Q: What chemical problem does this site pose for an antibody?

A: The target, the C-terminal domain of an Activator of Hsp90 ATPase homologue 1/2-like protein from Actinomycetota, mixes charged side chains with tryptophans and proline-rich loops. A binder must cover greasy surfaces while satisfying the polar groups between them. All structures and outcomes here come from a prediction model, and none from an assay.

Q: The target sequence is: MSCIKEVLLPVGADDAWEAVTEPEALEEWLADAVELDLREGGSATFVLPDGEERRAIVEEVSPGERWSFWWWTGDAPGSRVTVELAPAIGGTTVRVTEAPVGPWASAAAPLAAPRRTATPGQRPLTIA

The starting antibody Fv is: VH: QVQLQESGPGLVKPSETLSLTCTVSGYSSTSGIYDNWIRQPFGKGLEWMGYIYLQGFTEFNPSLKNRVTISRDTSKNQFSLKLSSVTAADTAVYYCARLDTSLKSEYWGQGTTVTVSS VL: DIQMTQSPSSLSASVGDRVTITCRASQDIDLSFNWYQQKPGKAPKLLIYYNDNLASGVPSRFSGSGSGTDYTFTISSLQPEDIATYFCQQDLYVPWTFGGGTKLEIK

Backbone model:
């Protein structure tokens, strides 16, 4: 089951990138406290408003474009969060996707059978 | 030519810890790598035991999680399994396997038989 | 845990035949479905990953299809070297689980 959220930020790509990568900026919308080593393999920690701590490992970083991390809490199964930026009229579109993902999904050919991702909204990202 | 090789004792006494190491040769890669342990009791099906991903994120089969540890030593291109408090039910062929999503490939060791017996 | 119901448990066919093996997951696994071949005394070998993608070096006579909970593996023209046990596997939810296997024999 996945969740997708899109917003338009009325700022340029550099400011949008800061809003989705800087710990202080993430603390305004994602979590109450953020520690983040923004590099492939870097560690991260998010303390959510209900006090739940999620640990994470950064998977991909494409500056100004996208980044992703795998996060989990306790012994529950983890999920991938992907943050993507795209230019748009009036600013920059930010798309945030959270889903459980098997290892092969990103390696699959783009022309595999058409499918939509899981229904949005069933398990939303917790936004502080 | 990528090769994975399991090593460790083939005979382990009940209540002791089974310890195996998988050595990977023939390439080096640090992204998209899931290092797995899978076992197969003789004449039976496959049971996934767990994996280690990235710098140390691990997932274990819940039926084994309180007894299983998987670790990686990237300087030696090795990853290891420890299974504590073994019983005769843990007698199986043990496989290590590396799943490399960037190469769209999965590599398996040949398997090593571990017998748990007094 | 996701239960993987694989059928048939054994199958006998002639060289050149089309062989079909099916697998059903106990819940939707969103194409995160793989197929393995295991010859006697050997480790399993990945054939198909993520529903319908051939792993590197796998002959094109092998294919996969399906969606949701129902998945199918096909050998279009059976060859003598295809004698093996075949397993389905899901890798979306922990624990990753395998089907019970289909033992394939040549008549």
């Amino acid at each position: 089951m996945s969740c997708i959220k899109e917003v338009l930020l009325p700022v340029g790509a550099d400011d949008a990138w800061e809003a989705v990568t800087e710990p202080e900026a993430l603390e305004e919308w994602l979590a109450d406290a953020v520690e983040l080593d923004l590099r492939e393999g870097g560690s991260a920690t998010f303390v959510l408003p209900d006090g739940e701590e999620r640990r994470a490992i950064v998977e991909e970083v494409s500056p100004g474009e996208r980044w992703s991390f795998w996060w989990w809490t306790g012994d529950a199964p983890g999920s991938r969060v992907t943050v993507e930026l795209a230019p748009a009229i009036g600013g920059t579109t930010v798309r945030v996707t959270e889903a459980p993902v098997g290892p092969w999904a990103s390696a699959a050919a783009p022309l595999a059978a058409p499918r939509r991702t899981a229904t949005p909204g069933q398990r939303p990202l917790t936004i502080a | 030519q990528v090769q994975l090789q399991e090593s460790g004792p083939g005979l382990v006494k009940p209540s002791e810890t089974l310890s195996l190491t998988c050595t990977v040769s023939g390439y080096s890669s640090t992204s998209g790598i899931y290092d797995n342990w899978i076992r197969q009791p003789f004449g039976k099906g496959l049971e996934w035991m767990g994996y280690i991903y990235l710098q140390g994120f691990t997932e274990f089969n819940p039926s084994l999680k309180n007894r299983v540890t998987i670790s990686r030593d990237t300087s030696k291109n090795q990853f290891s399994l420890k299974l504590s408090s073994v019983t005769a039910a843990d007698t199986a062929v043990y496989y290590c396997a590396r799943l490399d999503t960037s190469l769209k490939s999965e590599y398996w060791g040949q398997g090593t038989t571990v017998t748990v017996s007094s | 845990d996701i239960q993987m119901t694989q059928s048939p448990s054994s199958l006998s066919a002639s060289v050149g035949d089309r062989v079909t093996i099916t697998c059903r997951a106990s819940q939707d696994i969103d194409l995160s479905f793989n197929w393995y071949q295991q010859k006697p005394g050997k480790a399993p070998k990945l054939l198909i990953y993520y529903n319908d993608n051939l792993a590197s070096g796998v002959p094109s006579r092998f294919s996969g299809s399906g969606s949701g909970t129902d998945y199918t593996f096909t050998i279009s023209s059976l060859q003598p070297e295809d004698i093996a046990t075949y397993f389905c596997q899901q890798d979306l939810y922990v624990p990753w689980t395998f089907g019970g296997g289909t033992k394939l024999e040549i008549k």

Numbering runs sequentially along each chain, and antibody residues are marked heavy or light. What do light L31->D and S32->N do in CDR-L1?

A: The starting design has no reliable pose, so neither original residue has known contacts. Predicted affinity stays about level, and the pose remains uncertain.

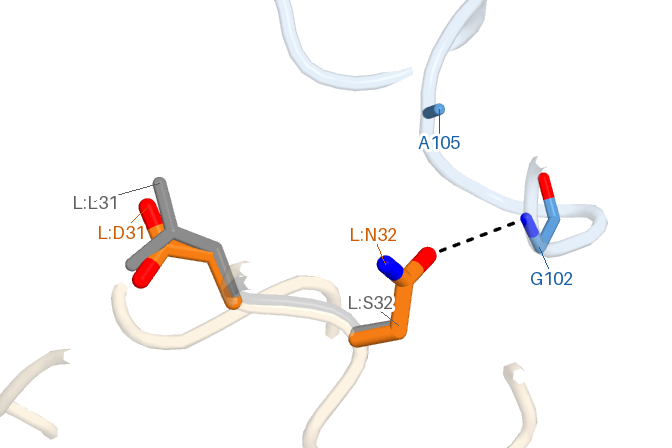
Light L31->D and S32->N are shown with target G102 and A105, with old side chains gray, new ones orange and target residues blue. The close-ups each come from a single predicted structure, whose polar contacts are dashed; the text counts only contacts that most of the models share.

Q: What about light D91->W in CDR-L3?

A: The aspartate's partners are likewise unknown. This mutant is predicted to weaken binding, with no trustworthy contacts to explain why.

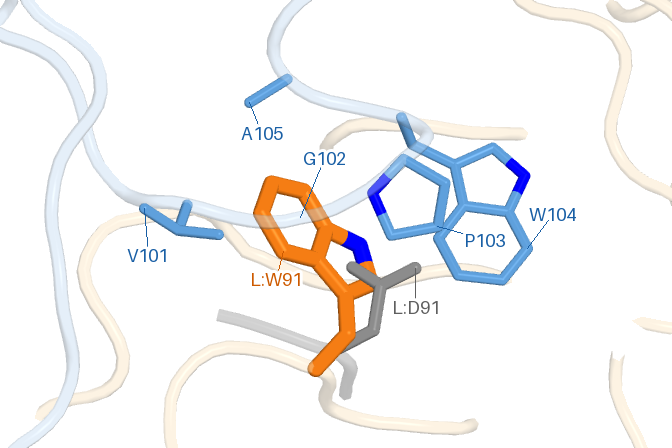
Light D91->W is shown with target V101, G102, P103, W104 and A105.

Q: And light Y49->R in the framework, with light Y50->A in CDR-L2?

A: Neither tyrosine can be placed against the target. Losing both rings is predicted to be harmless, though that says little while the pose is unresolved.

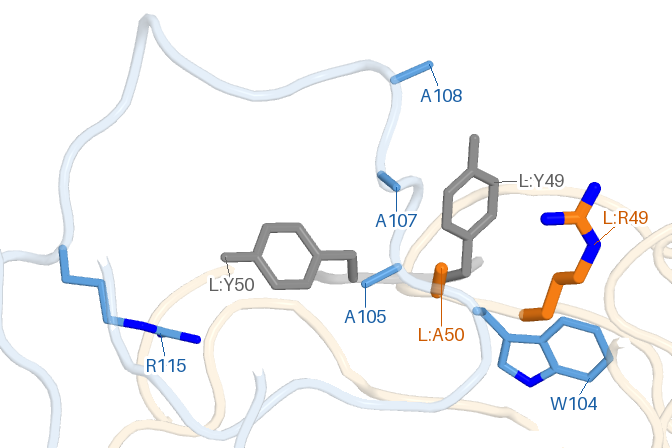
Light Y49->R and Y50->A are shown with target W104, A105, A107, A108 and R115.

Q: How does light L92->A fare?

A: This CDR-L3 leucine has no established partner. The calculation is indifferent to shortening it, and no clear pose emerges.

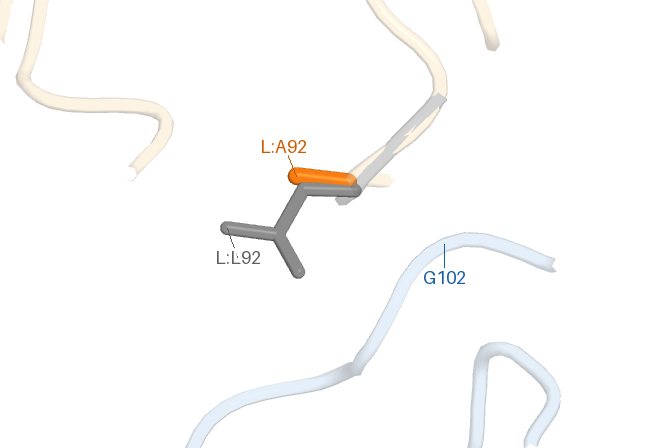
Light L92->A is shown with target G102.

Q: What happens with light D91->M?

A: A flexible, nonpolar chain replaces the aspartate, whose contacts are still undefined. Predicted affinity falls, again without a dependable pose.

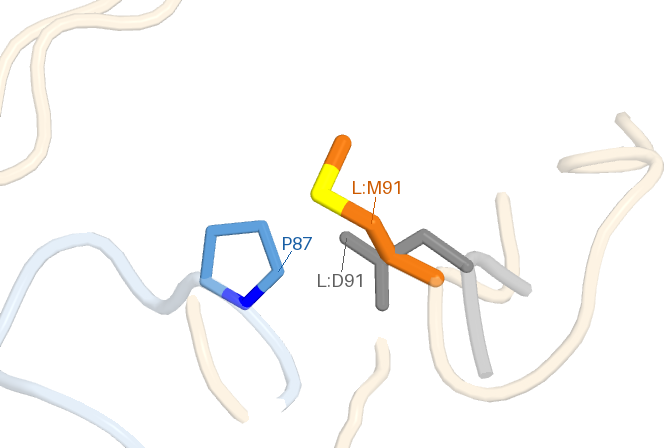
Light D91->M is shown with target P87.

Q: And light D91->I?

A: The same unplaced aspartate gives way to a branched hydrocarbon, which is disfavored by the calculation. Contacts offer no explanation, but tryptophan, methionine and isoleucine all add greasy bulk and remove a charge, suggesting a preference for something small or acidic.

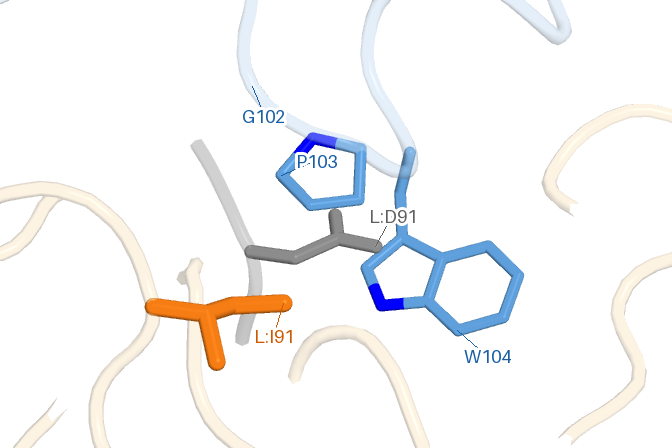
Light D91->I is shown with target G102, P103 and W104.

Q: What does heavy Q55->N do in CDR-H2?

A: The glutamine has no assignable contacts. Shortening its amide side chain leaves predicted binding much the same and the pose unsettled.

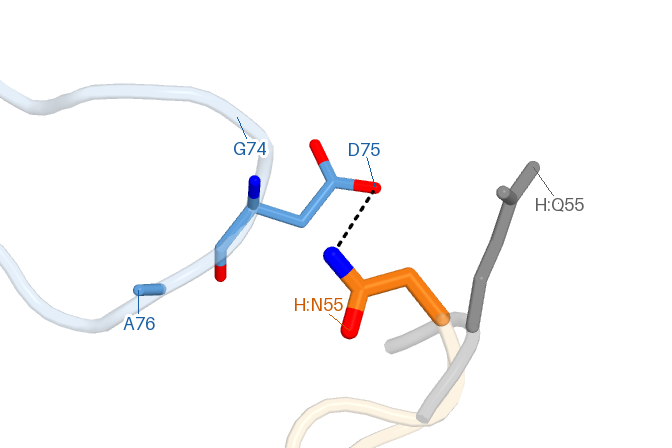
Heavy Q55->N is shown with target G74, D75 and A76.

Q: How about light N53->T in CDR-L2?

A: What the asparagine touches is unknown. Threonine is predicted to be neutral and brings no convincing pose, so the starting design stands.

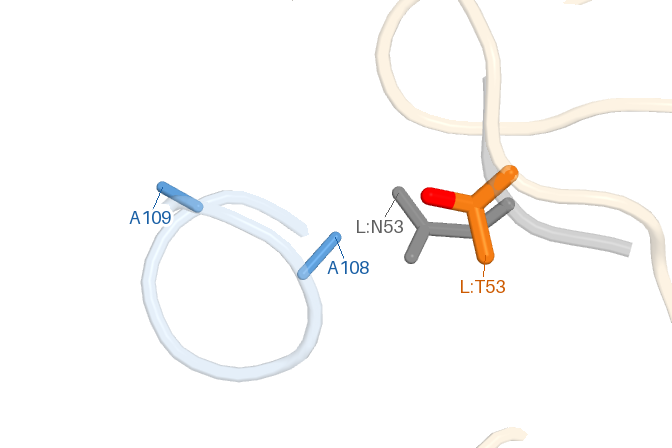
Light N53->T is shown with target A108 and A109.

Q: What comes of heavy L54->M in CDR-H2?

A: The leucine has no known partner. This replacement is predicted to stabilize the complex, and the mutant becomes the best design so far. Methionine makes no consistent contact with the target, so the cause is unclear.

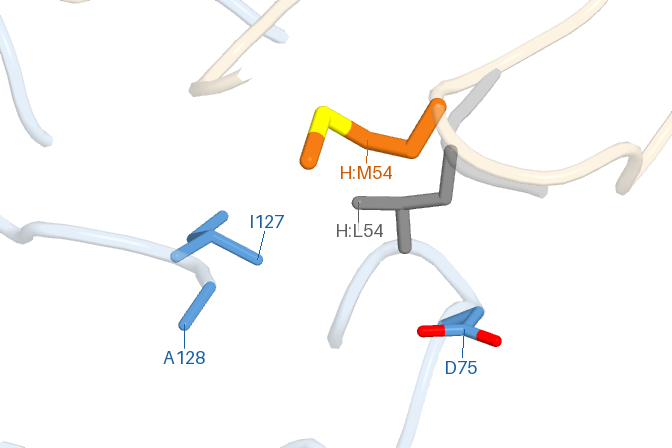
Heavy L54->M is shown with target D75, I127 and A128.

Q: And heavy E59->Q, in the same loop?

A: The glutamate has no persistent contact with the target. Predicted affinity rises sharply, and this replacement joins heavy M54 in the best design so far. The pose shifts: heavy Q59 hydrogen-bonds to the backbone of target D75 and A76 and rests against P77, while heavy Q55 gains contact with target I57. An amide can donate hydrogen bonds to backbone carbonyls, which a carboxylate cannot. Dropping a negative charge near target D75 probably helps too.

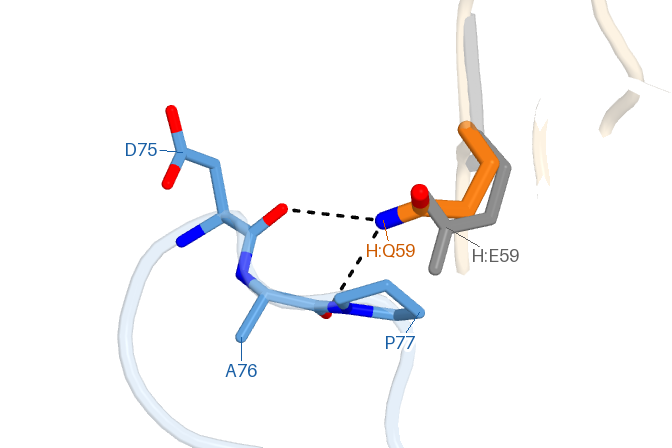
Heavy E59->Q is shown with target D75, A76 and P77.

Q: What about heavy G56->M together with light D91->K?

A: Heavy G56, in CDR-H2, grazes target I57, and light D91 lies against target P103. The pair is predicted to destabilize the complex severely, and the pose becomes unreliable. Methionine may crowd a turn that needs glycine, and lysine is another larger, non-acidic residue at light 91. The harm cannot be apportioned between them.

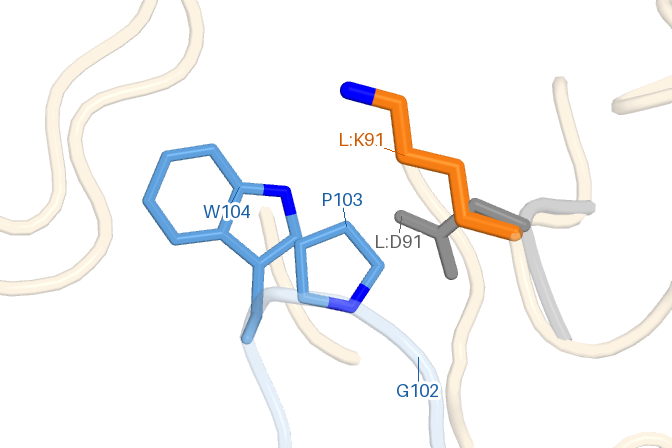
Light D91->K, laid onto the earlier pose, is shown with target G102, P103 and W104.

Q: How do heavy Q55->R and L99->I fare?

A: Heavy Q55 hydrogen-bonds to target S43 and touches I57, while heavy L99, in CDR-H3, sits against target P103 and W104. This mutant is predicted to weaken binding. Isoleucine keeps both partners, but arginine only brushes target D75. The pose moves, bringing heavy Y34 onto target P77 and heavy Y53 onto A76 and P77. Heavy S31 loses its hydrogen bond to target E40, and heavy Y53 loses its bond to target E59 and its contact with W70. Those losses may explain the result, though neither replacement is isolated.

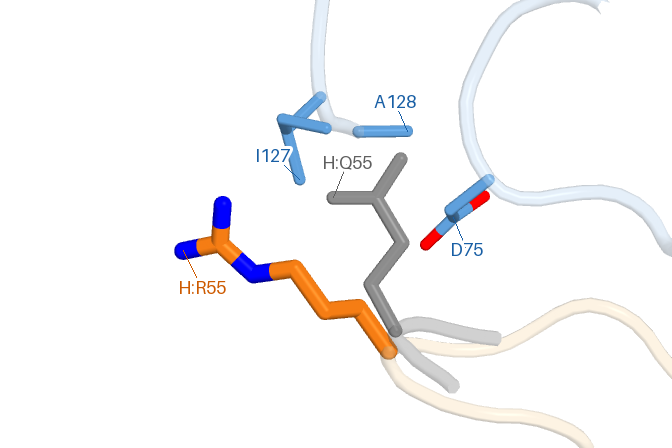
Heavy Q55->R is shown with target D75, I127 and A128.

Q: What does heavy S105->N do in CDR-H3?

A: The serine just reaches target W104. The replacement is predicted to be harmless but no help, and is not kept. Asparagine touches the same ring just as lightly, suggesting a peripheral position.

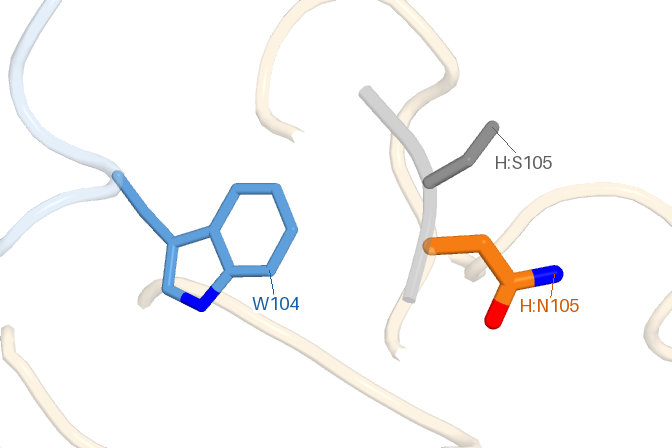
Heavy S105->N is shown with target W104.

Q: And light S32->Q?

A: This serine skims target G102. Predicted affinity hardly moves, so serine stays. Glutamine does hydrogen-bond to the G102 backbone, but that bond may only repay the cost of displacing water and ordering a longer side chain.

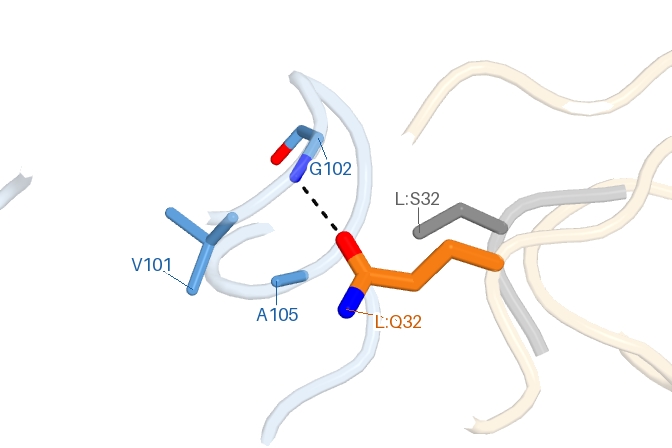
Light S32->Q is shown with target V101, G102 and A105.

Q: What happens with heavy G32->R and light Y50->I?

A: Heavy G32, in CDR-H1, has no regular partner, and light Y50 leans on target A105 and A108. The pair is favored by the calculation, and both are carried forward. Light I50 now meets target W104, and light V94 gains contact with target P77. Heavy R32 lies near target R80, a like-charge pairing that does not explain the gain. Better nonpolar packing is a plausible cause, but neither replacement can be credited alone.

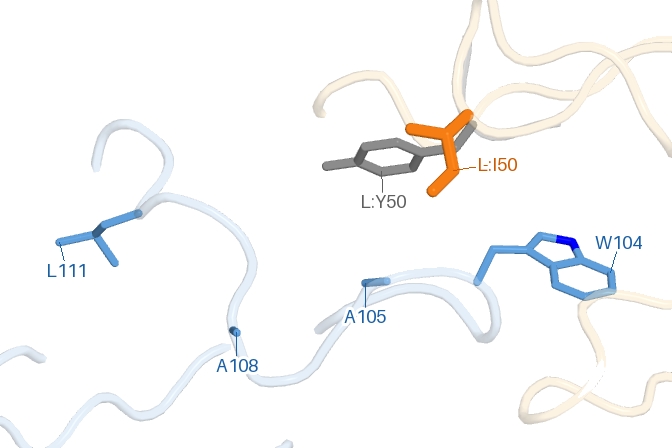
Light Y50->I is shown with target W104, A105, A108 and L111.

Q: Which design is best overall?

A: That mutant, carrying heavy G32->R, L54->M and E59->Q with light Y50->I. It is predicted to bind far better than the start, with moderate confidence in the interface.

Its sequence is: VH: QVQLQESGPGLVKPSETLSLTCTVSGYSSTSRIYDNWIRQPFGKGLEWMGYIYMQGFTQFNPSLKNRVTISRDTSKNQFSLKLSSVTAADTAVYYCARLDTSLKSEYWGQGTTVTVSS VL: DIQMTQSPSSLSASVGDRVTITCRASQDIDLSFNWYQQKPGKAPKLLIYINDNLASGVPSRFSGSGSGTDYTFTISSLQPEDIATYFCQQDLYVPWTFGGGTKLEIK

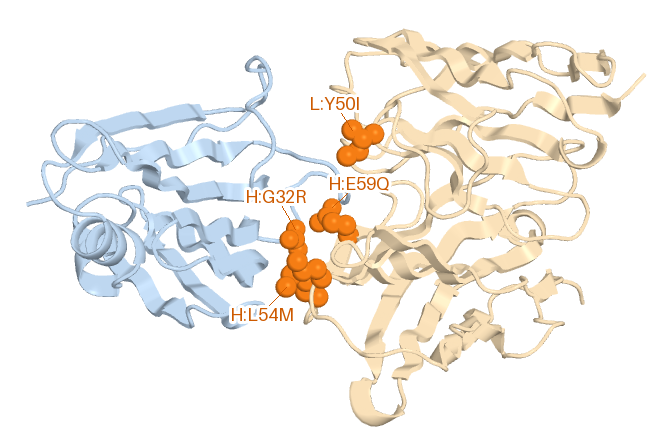
The final complex has the target in pale blue, the binder in pale orange and the changed side chains as orange spheres.

Q: What does this target want from a binder?

A: The predictions favor nonpolar cover for the target's P100 to W104 loop. Heavy L99 and T101 touch both P103 and W104. Heavy Y34 and light D91 and W96 add to the cover of P103, while heavy E106 and light L46, Y49 and I50 surround W104. Light L92 and Y93 meet target V101 and P100. On a second patch, the ring of heavy F57 lies on target W70, W72 and P77, and heavy M54 now contacts target I57 and E59.

Among polar contacts, the best supported is a neutral amide at heavy 59, facing the target's D75 and A76 backbone. Heavy S31, Y53 and Q55 hydrogen-bond to target E40, E59 and S43, respectively, and light D28 forms a salt bridge with target R115. Most of these roles rest on the modelled pose alone.

The predictions disfavor glutamate at heavy 59 and bulky nonpolar residues at light 91. Lysine at light 91, methionine at heavy 56 and arginine at heavy 55 also warrant caution, though each is disfavored only as part of a pair.